# Fitting a nanobody to a nucleotidyltransferase domain

How does a binder cover greasy side chains while satisfying the charged groups beside them? This site on a polymerase beta nucleotidyltransferase domain-containing protein from Clostridia mixes both kinds of chemistry across helix, strand and loop.

Target sequence: MGKKEEKAFNFVIDKLKNDENNISIMLVGSAKCKNLADENLSINDIDLFIIRRNQISDQIREFSSYFGVDFDINYFSIESANRYIERGEKFFVKAISNPVVVFEREEVSESIIEKCKIMYDKINKNNKKEVF

Starting nanobody: EVQLVESGGGLVQAGGSLRLSCAASGFTYEWHYMGWYRQAPGKQRVVVAPILVFGSADYPDSVKGRFTISRDNAKNTVYLQMNSLKPEDTAVYYCAKGFSSDGPSLHWGQGTQVTVSS

Predicted complex (target, then binder):
Amino acid sequence: MGKKEEKAFNFVIDKLKNDENNISIMLVGSAKCKNLADENLSINDIDLFIIRRNQISDQIREFSSYFGVDFDINYFSIESANRYIERGEKFFVKAISNPVVVFEREEVSESIIEKCKIMYDKINKNNKKEVF
Amino acid sequence: EVQLVESGGGLVQAGGSLRLSCAASGFTYEWHYMGWYRQAPGKQRVVVAPILVFGSADYPDSVKGRFTISRDNAKNTVYLQMNSLKPEDTAVYYCAKGFSSDGPSLHWGQGTQVTVSS
């Protein structure tokens, strides 16, 4: 991440931590794998998946910009995350199969990530013939 | 010290509107989870309109499209605009800071009565 992206990232993470209902913050998408030494780094937006202790809707999606950096923030409860995994929702399962856990207040991320890895492997096997 | 003071309740006919206010002090308002809850006579207190730190709201189906939560950080005030009111909306309405009713750091105001008559 560049200096602008790092400043924006830290600002948003600090604000999300202040809500005690946010129990896990995960960096997903292309930004998680970026080389910070690359001055020519191009990032369209920073994608975050938030696990909340309580939430009415299964998913809340929020687009915002801070310090000229765009964020795509998705919020789930523990219960809705498990429902997305059970249903094999590819969007969720792919994103959480290999995230960067930025912050965790409760020990929920490891279980969710492991379930997503198992389900993502199942989805890939079912959609394509096995080749050895 | 966290203080929350609700106002704006009253008696209104079905189909009418009310705007509730919650004056807040003793914390930084723009960065905290806030929400409105209600308790009908003899019932448990339930969430009505939480607002997340970046401004997104999450409404139960029973009020979605009729109720709108908002906040004015300059006035340290959270509002609940209630439209198309129904007798089922009759309750004491509470402003809250923190998680839902069973989470840590939850603070409540004194409540404001809303009565919707047929």

All structures and binding changes here are computational predictions, not experimental observations. Each mutant is made from, and compared with, the best design so far. Substituted residues belong to the nanobody and their contact partners to the target, with both chains numbered sequentially.

## Val53 to Asn, Ser105 to Lys

Val53 in CDR2 rests against target Asp19, while Ser105 in CDR3 hydrogen-bonds to Glu20. What do an amide and a positive charge do beside these acids?

Prediction: The pair is predicted to weaken binding. No reliable pose emerges, so contacts cannot say which substitution is responsible.

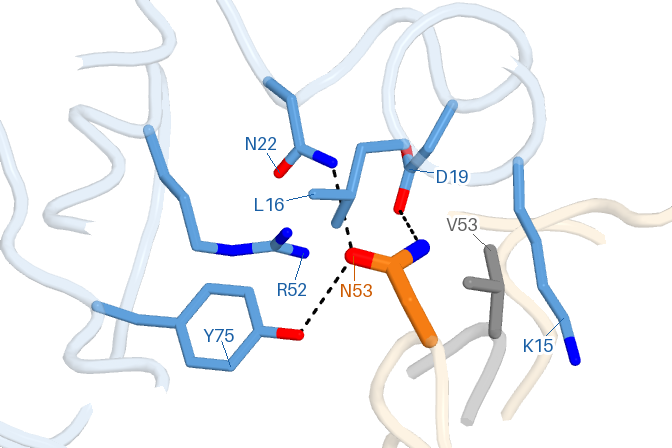
Val53 to Asn near target Asp19, with the old side chain gray, the new one orange and target residues blue. Here and below, any dashes link polar atoms that lie close in one sampled model; a bond that most other predictions lack is treated as absent in the text.

## Leu52 to Phe, Ser56 to Gly, Ser100 to Gly

In CDR2, Leu52 touches target Arg52, Ile60 and Tyr75, and Ser56 hydrogen-bonds to Glu62 through backbone and side chain. Ser100 in CDR3 has no steady partner. How do a ring and two glycines fare?

Prediction: Predicted binding is much weaker, with no dependable pose. Crowding, a lost hydroxyl or looser loops could each contribute.

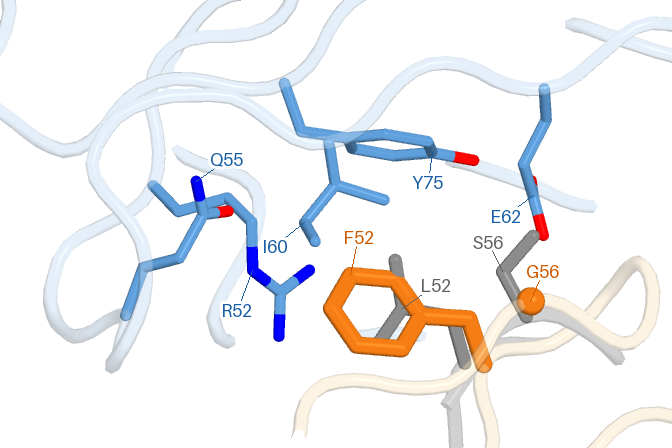
Leu52 to Phe and Ser56 to Gly near target Ile60, Glu62 and Tyr75.

## Phe99 to Tyr, Leu106 to Ala

In CDR3, Phe99 lies against target Asn21, while Leu106 makes no lasting contact. What comes of adding a hydroxyl and trimming the leucine?

Prediction: Together they are predicted to strengthen binding, and both carry forward. Tyr99 still meets Asn21, Ala106 stays unengaged, and the nanobody's Trp31 gains contact with target Tyr66. Tyrosine may suit this polar target loop, though neither substitution is tested alone.

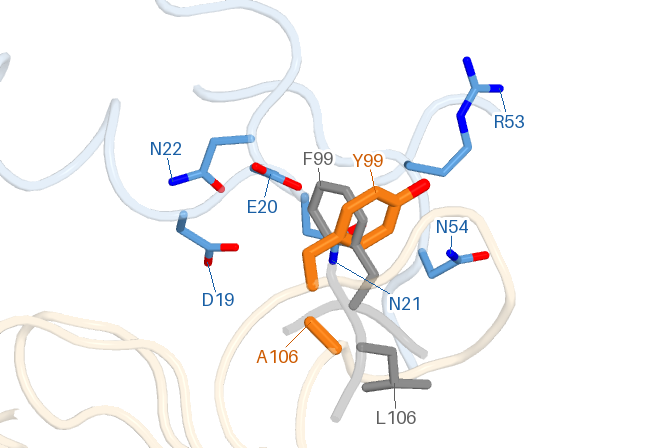
Phe99 to Tyr and Leu106 to Ala near target Asn21 and Asn54.

## Leu52 to Met, Phe54 to Gln, Tyr99 to Arg

Phe54 in CDR2 nestles among target Val12, Lys15, Leu16, Tyr66 and Ile73. Leu52 touches Arg52, Ile60 and Tyr75, and Tyr99 meets Asn21. Can flexible side chains take their places?

Prediction: This mutant is predicted to weaken binding greatly and cannot be placed confidently. Putting an amide in a largely hydrophobic pocket is one plausible cause.

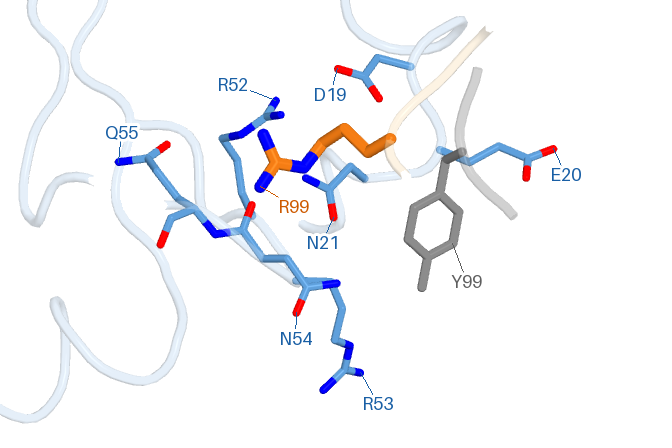
Tyr99 to Arg, laid onto the earlier pose, near target Glu20, Asn21 and Arg53.

## Asp58 to Ser, Tyr59 to Phe

Asp58 in CDR2 hydrogen-bonds to the backbone of target Ile56 and Ser57 and to the Ser57 side chain, and also touches Ile60. Tyr59 only grazes Ile56. What follows removing a charge and a ring hydroxyl?

Prediction: Predicted binding is far weaker. The nanobody docks differently, with Ser58 bonding to target Glu6 and Phe59 lacking a steady partner. Losing the aspartate's hydrogen bonds may release the original site.

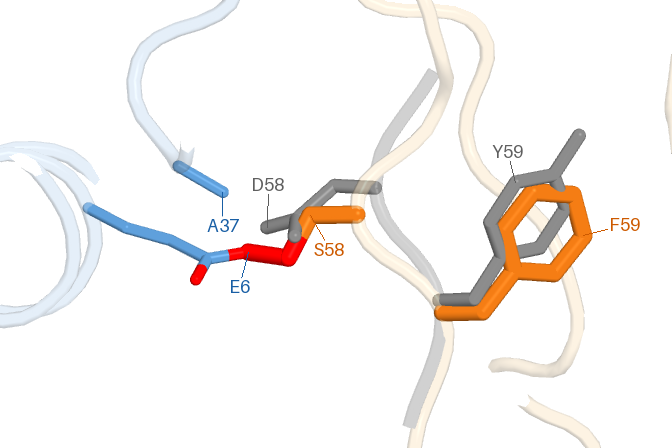
Asp58 to Ser and Tyr59 to Phe near target Glu6 and Ala37, with the old binder laid onto the new pose.

## Phe54 to Ser

Phe54 occupies the pocket lined by target Val12, Leu16 and Ile73. Does a small polar residue suit it?

Prediction: This substitution alone is predicted to weaken binding sharply. The pose changes, and Ser54 bonds to the backbone of target Cys33. The buried ring probably anchors the original arrangement.

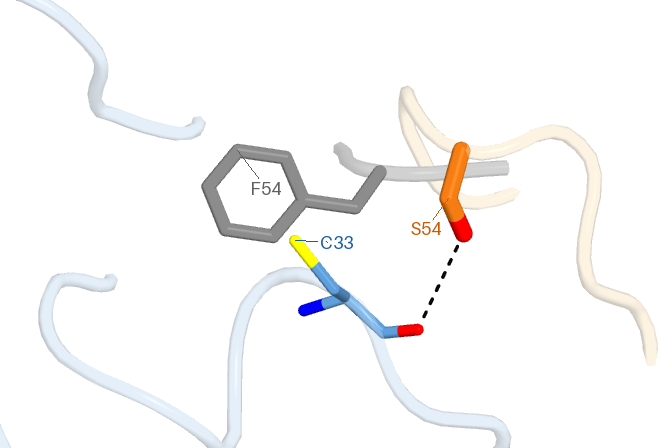
Phe54 to Ser near target Cys33, with the old binder laid onto the new pose.

## Trp31 to Tyr, Tyr33 to Pro, Ser105 to Thr

In CDR1, Trp31 contacts target Phe11, Lys15 and Tyr66, and Tyr33 touches Asp19. Ser105 now has no steady partner. How does reshaping both loops play out?

Prediction: Predicted binding is stronger, and all three substitutions are kept. Tyr31 meets Lys15 and Asn18, Pro33 retains Asp19, and Thr105 stays unengaged. The backbone of nanobody Glu30 gains a hydrogen bond to Lys15, while Leu52 loses Ile60. Proline may stiffen CDR1 usefully, but its effect is not isolated.

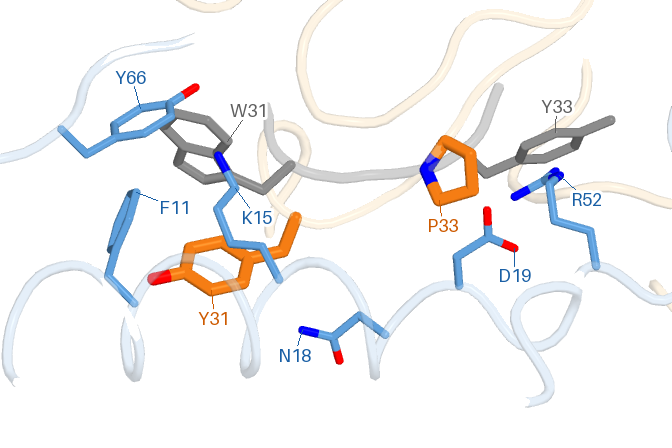
Trp31 to Tyr and Tyr33 to Pro near target Lys15, Asn18 and Asp19.

## Glu30 to Tyr

Glu30 in CDR1 bonds to target Lys15 through its backbone. Does its side chain matter?

Prediction: Tyrosine is predicted to weaken binding. It only brushes Lys15, and the hydrogen bond disappears. Glutamate's negative charge may help hold the loop near the lysine.

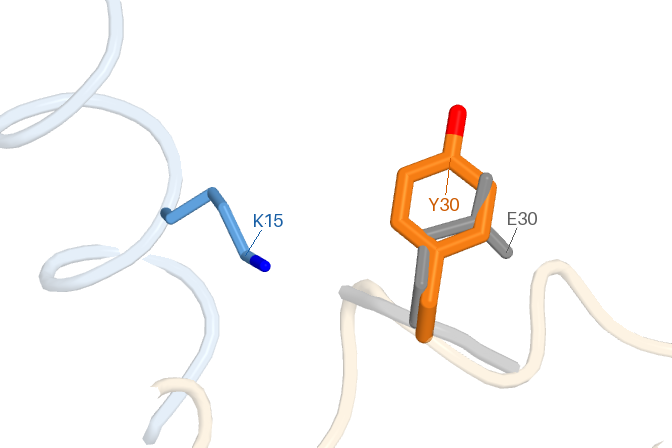
Glu30 to Tyr beside target Lys15.

## Leu52 to Ile

Leu52 now rests on target Tyr75. What happens with its isomer?

Prediction: Predicted binding is much weaker. Ile52 touches Ile60, Glu62 and Tyr75, and nanobody Thr105 reaches Glu20, but Glu30 loses its bond to Lys15. These contacts hardly explain so large a drop, though branching nearer the backbone might strain CDR2.

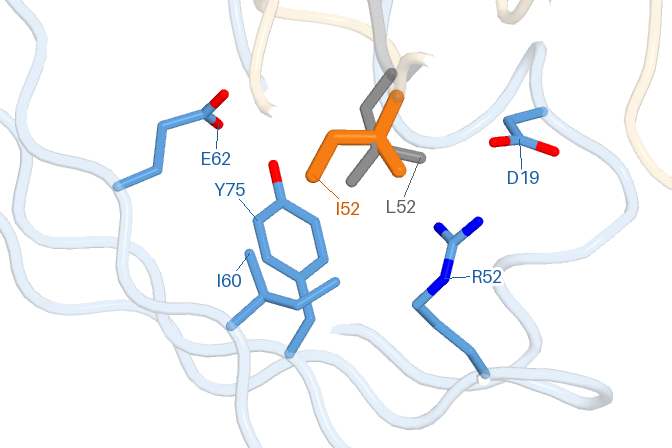
Leu52 to Ile near target Ile60, Glu62 and Tyr75.

## Tyr31 to Thr, Ser56 to Asn, Tyr59 to Phe

Tyr31 lies against target Lys15 and Asn18, Ser56 bonds to Glu62, and Tyr59 skims Ile56. How does rearranging these polar groups affect the fit?

Prediction: The combination is predicted to weaken binding. Thr31 makes a backbone hydrogen bond to Asn18, Asn56 holds Glu62 by its side chain alone, and Phe59 still skims Ile56. Elsewhere, some packing is gained and some lost. The missing ring at 31 or backbone bond at 56 could be responsible.

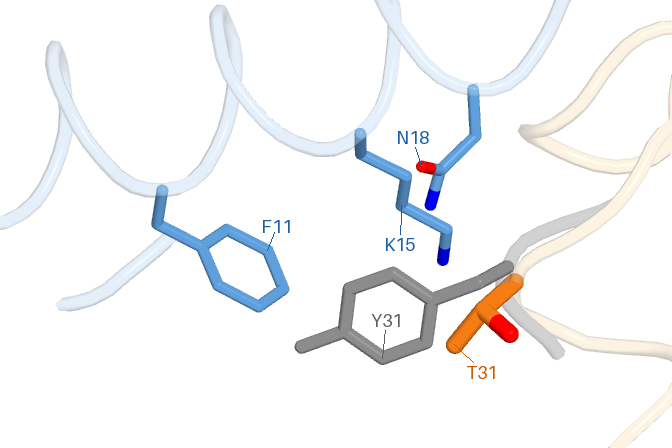
Tyr31 to Thr near target Phe11, Lys15 and Asn18.

## Tyr31 to Asn, Phe54 to Ile

Tyr31 covers target Lys15 and Asn18, while Phe54 fills its pocket and now also touches Glu62. Can nonaromatic residues do these jobs?

Prediction: Predicted binding is far weaker, and the pose is uncertain. Hydrophobicity without the ring's shape may be insufficient at 54, although Asn31 could also contribute.

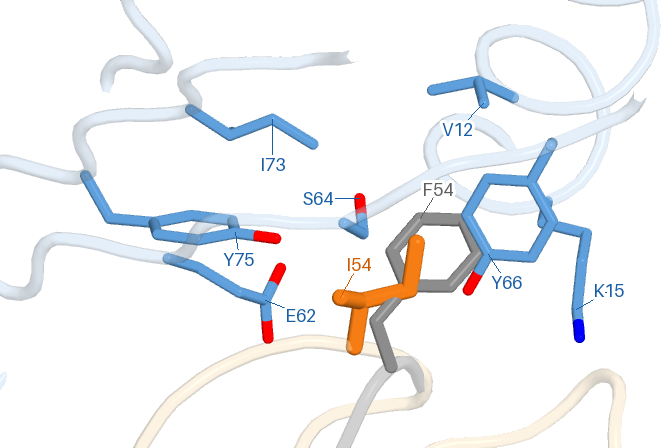
Phe54 to Ile, laid onto the earlier pose, near target Val12, Tyr66 and Ile73.

## Phe54 to Arg, Ser56 to Met, Asp58 to Gly

These CDR2 residues respectively engage the target's hydrophobic pocket, Glu62, and the loop at Ile56 and Ser57. What if all three change?

Prediction: The trio is predicted to weaken binding severely, leaving no trustworthy pose. It probably sacrifices packing and hydrogen bonds together.

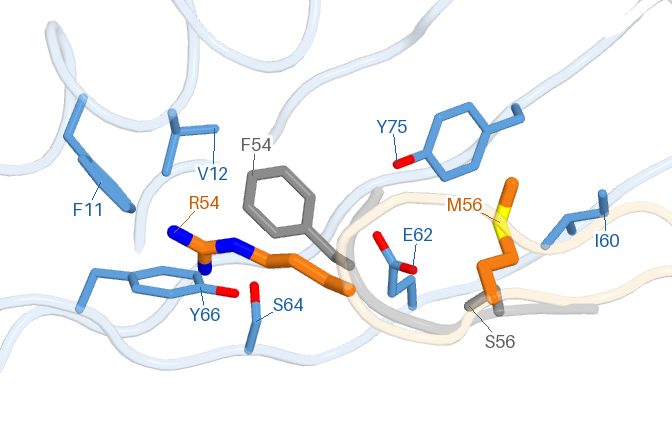
Phe54 to Arg and Ser56 to Met, laid onto the earlier pose, near target Val12, Glu62 and Tyr66.

## Asp58 to Asn

Asp58 accepts hydrogen bonds from target Ile56 and Ser57. Is a neutral amide of similar size equivalent?

Prediction: Predicted binding is much weaker, with no settled pose. Asparagine replaces an acceptor oxygen with a donor group, so this target loop likely needs the full carboxylate.

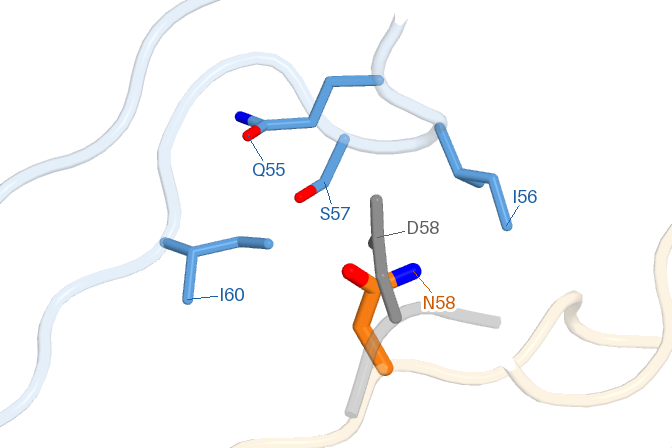
Asp58 to Asn near target Ile56, Ser57 and Ile60.

## Tyr31 to Asp, Pro50 to Ile, Asp58 to Met

Tyr31 contacts target Lys15 and Asn18. In CDR2, Pro50 leans on Ile56, and Asp58 bonds to the same loop. How does an acid near the lysine fare alongside larger hydrophobes near the isoleucine?

Prediction: This set is predicted to weaken binding greatly, and no pose is convincing. Losing Asp58 may be enough, given the asparagine result.

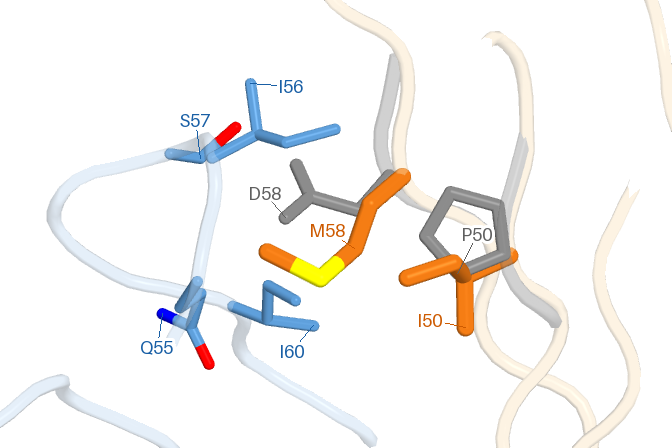
Asp58 to Met and Pro50 to Ile, laid onto the earlier pose, near target Ile56 and Ser57.

## Phe54 to Thr, Tyr59 to Met, Tyr99 to Met

Phe54 sits in its pocket, Tyr59 grazes target Ile56, and Tyr99 touches Asn21. What does replacing these rings do?

Prediction: Predicted binding is far weaker, without a reliable pose. An underfilled pocket is a likely contributor, consistent with the other substitutions at 54.

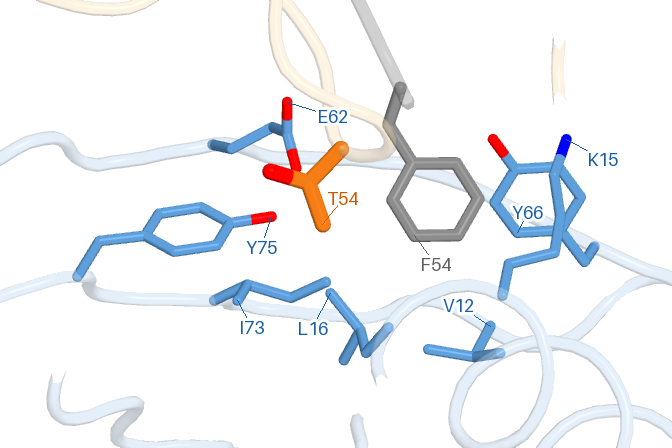
Phe54 to Thr, laid onto the earlier pose, near target Val12, Leu16 and Ile73.

## Tyr31 to Trp

Tyr31 meets target Lys15 and Asn18. How does the original tryptophan compare, now alongside Pro33 and Thr105?

Prediction: Tryptophan is predicted to strengthen binding and is kept. It lies against Phe11, Asp14 and Lys15, probably covering the target helix more fully. This suggests that the earlier gain came from Pro33, Thr105 or both.

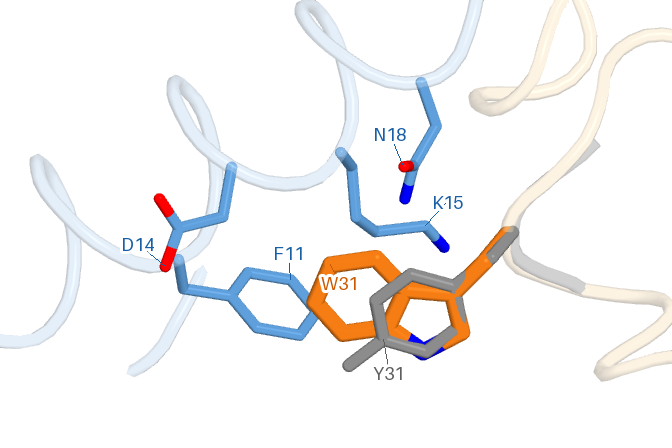
Tyr31 to Trp near target Phe11, Asp14 and Lys15.

## What this target wants

The best design overall carries Tyr33 to Pro, Phe99 to Tyr, Ser105 to Thr and Leu106 to Ala. Its predicted binding is much stronger than the starting nanobody's, with moderate confidence in the modelled interface.

Final sequence: EVQLVESGGGLVQAGGSLRLSCAASGFTYEWHPMGWYRQAPGKQRVVVAPILVFGSADYPDSVKGRFTISRDNAKNTVYLQMNSLKPEDTAVYYCAKGYSSDGPTAHWGQGTQVTVSS

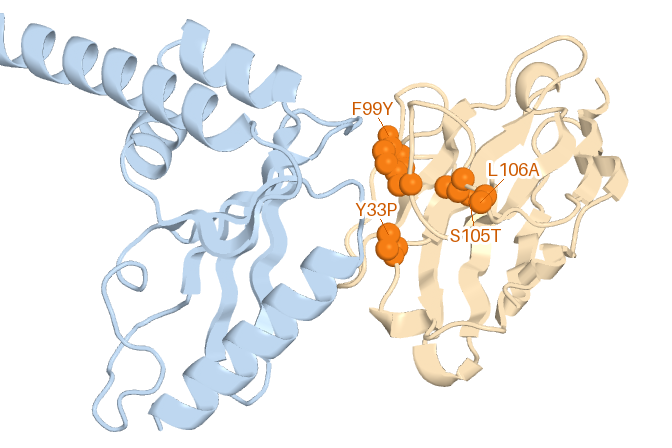
The final complex, with the target pale blue, the nanobody pale orange and side chains that differ from the start as orange spheres.

The predictions favor an interface built around CDR2. Phe54 supplies a ring for the hydrophobic pocket, Asp58 a carboxylate for target Ile56 and Ser57, and Leu52 a suitably shaped hydrophobe against Tyr75. Ser56 offers a small hydrogen-bonding partner to Glu62, though it is never varied alone.

Along the target helix, they favor a broad aromatic at nanobody position 31 and glutamate over tyrosine at 30. Pro33 against target Asp19, and Tyr99 against Asn21 and Asn54, are supported only as parts of combined changes.

They disfavor replacing the ring at 54 with polar or smaller side chains, removing the charge at 58, and moving the branch at 52. Even swaps as conservative as Asp to Asn and Leu to Ile are predicted to weaken binding greatly here.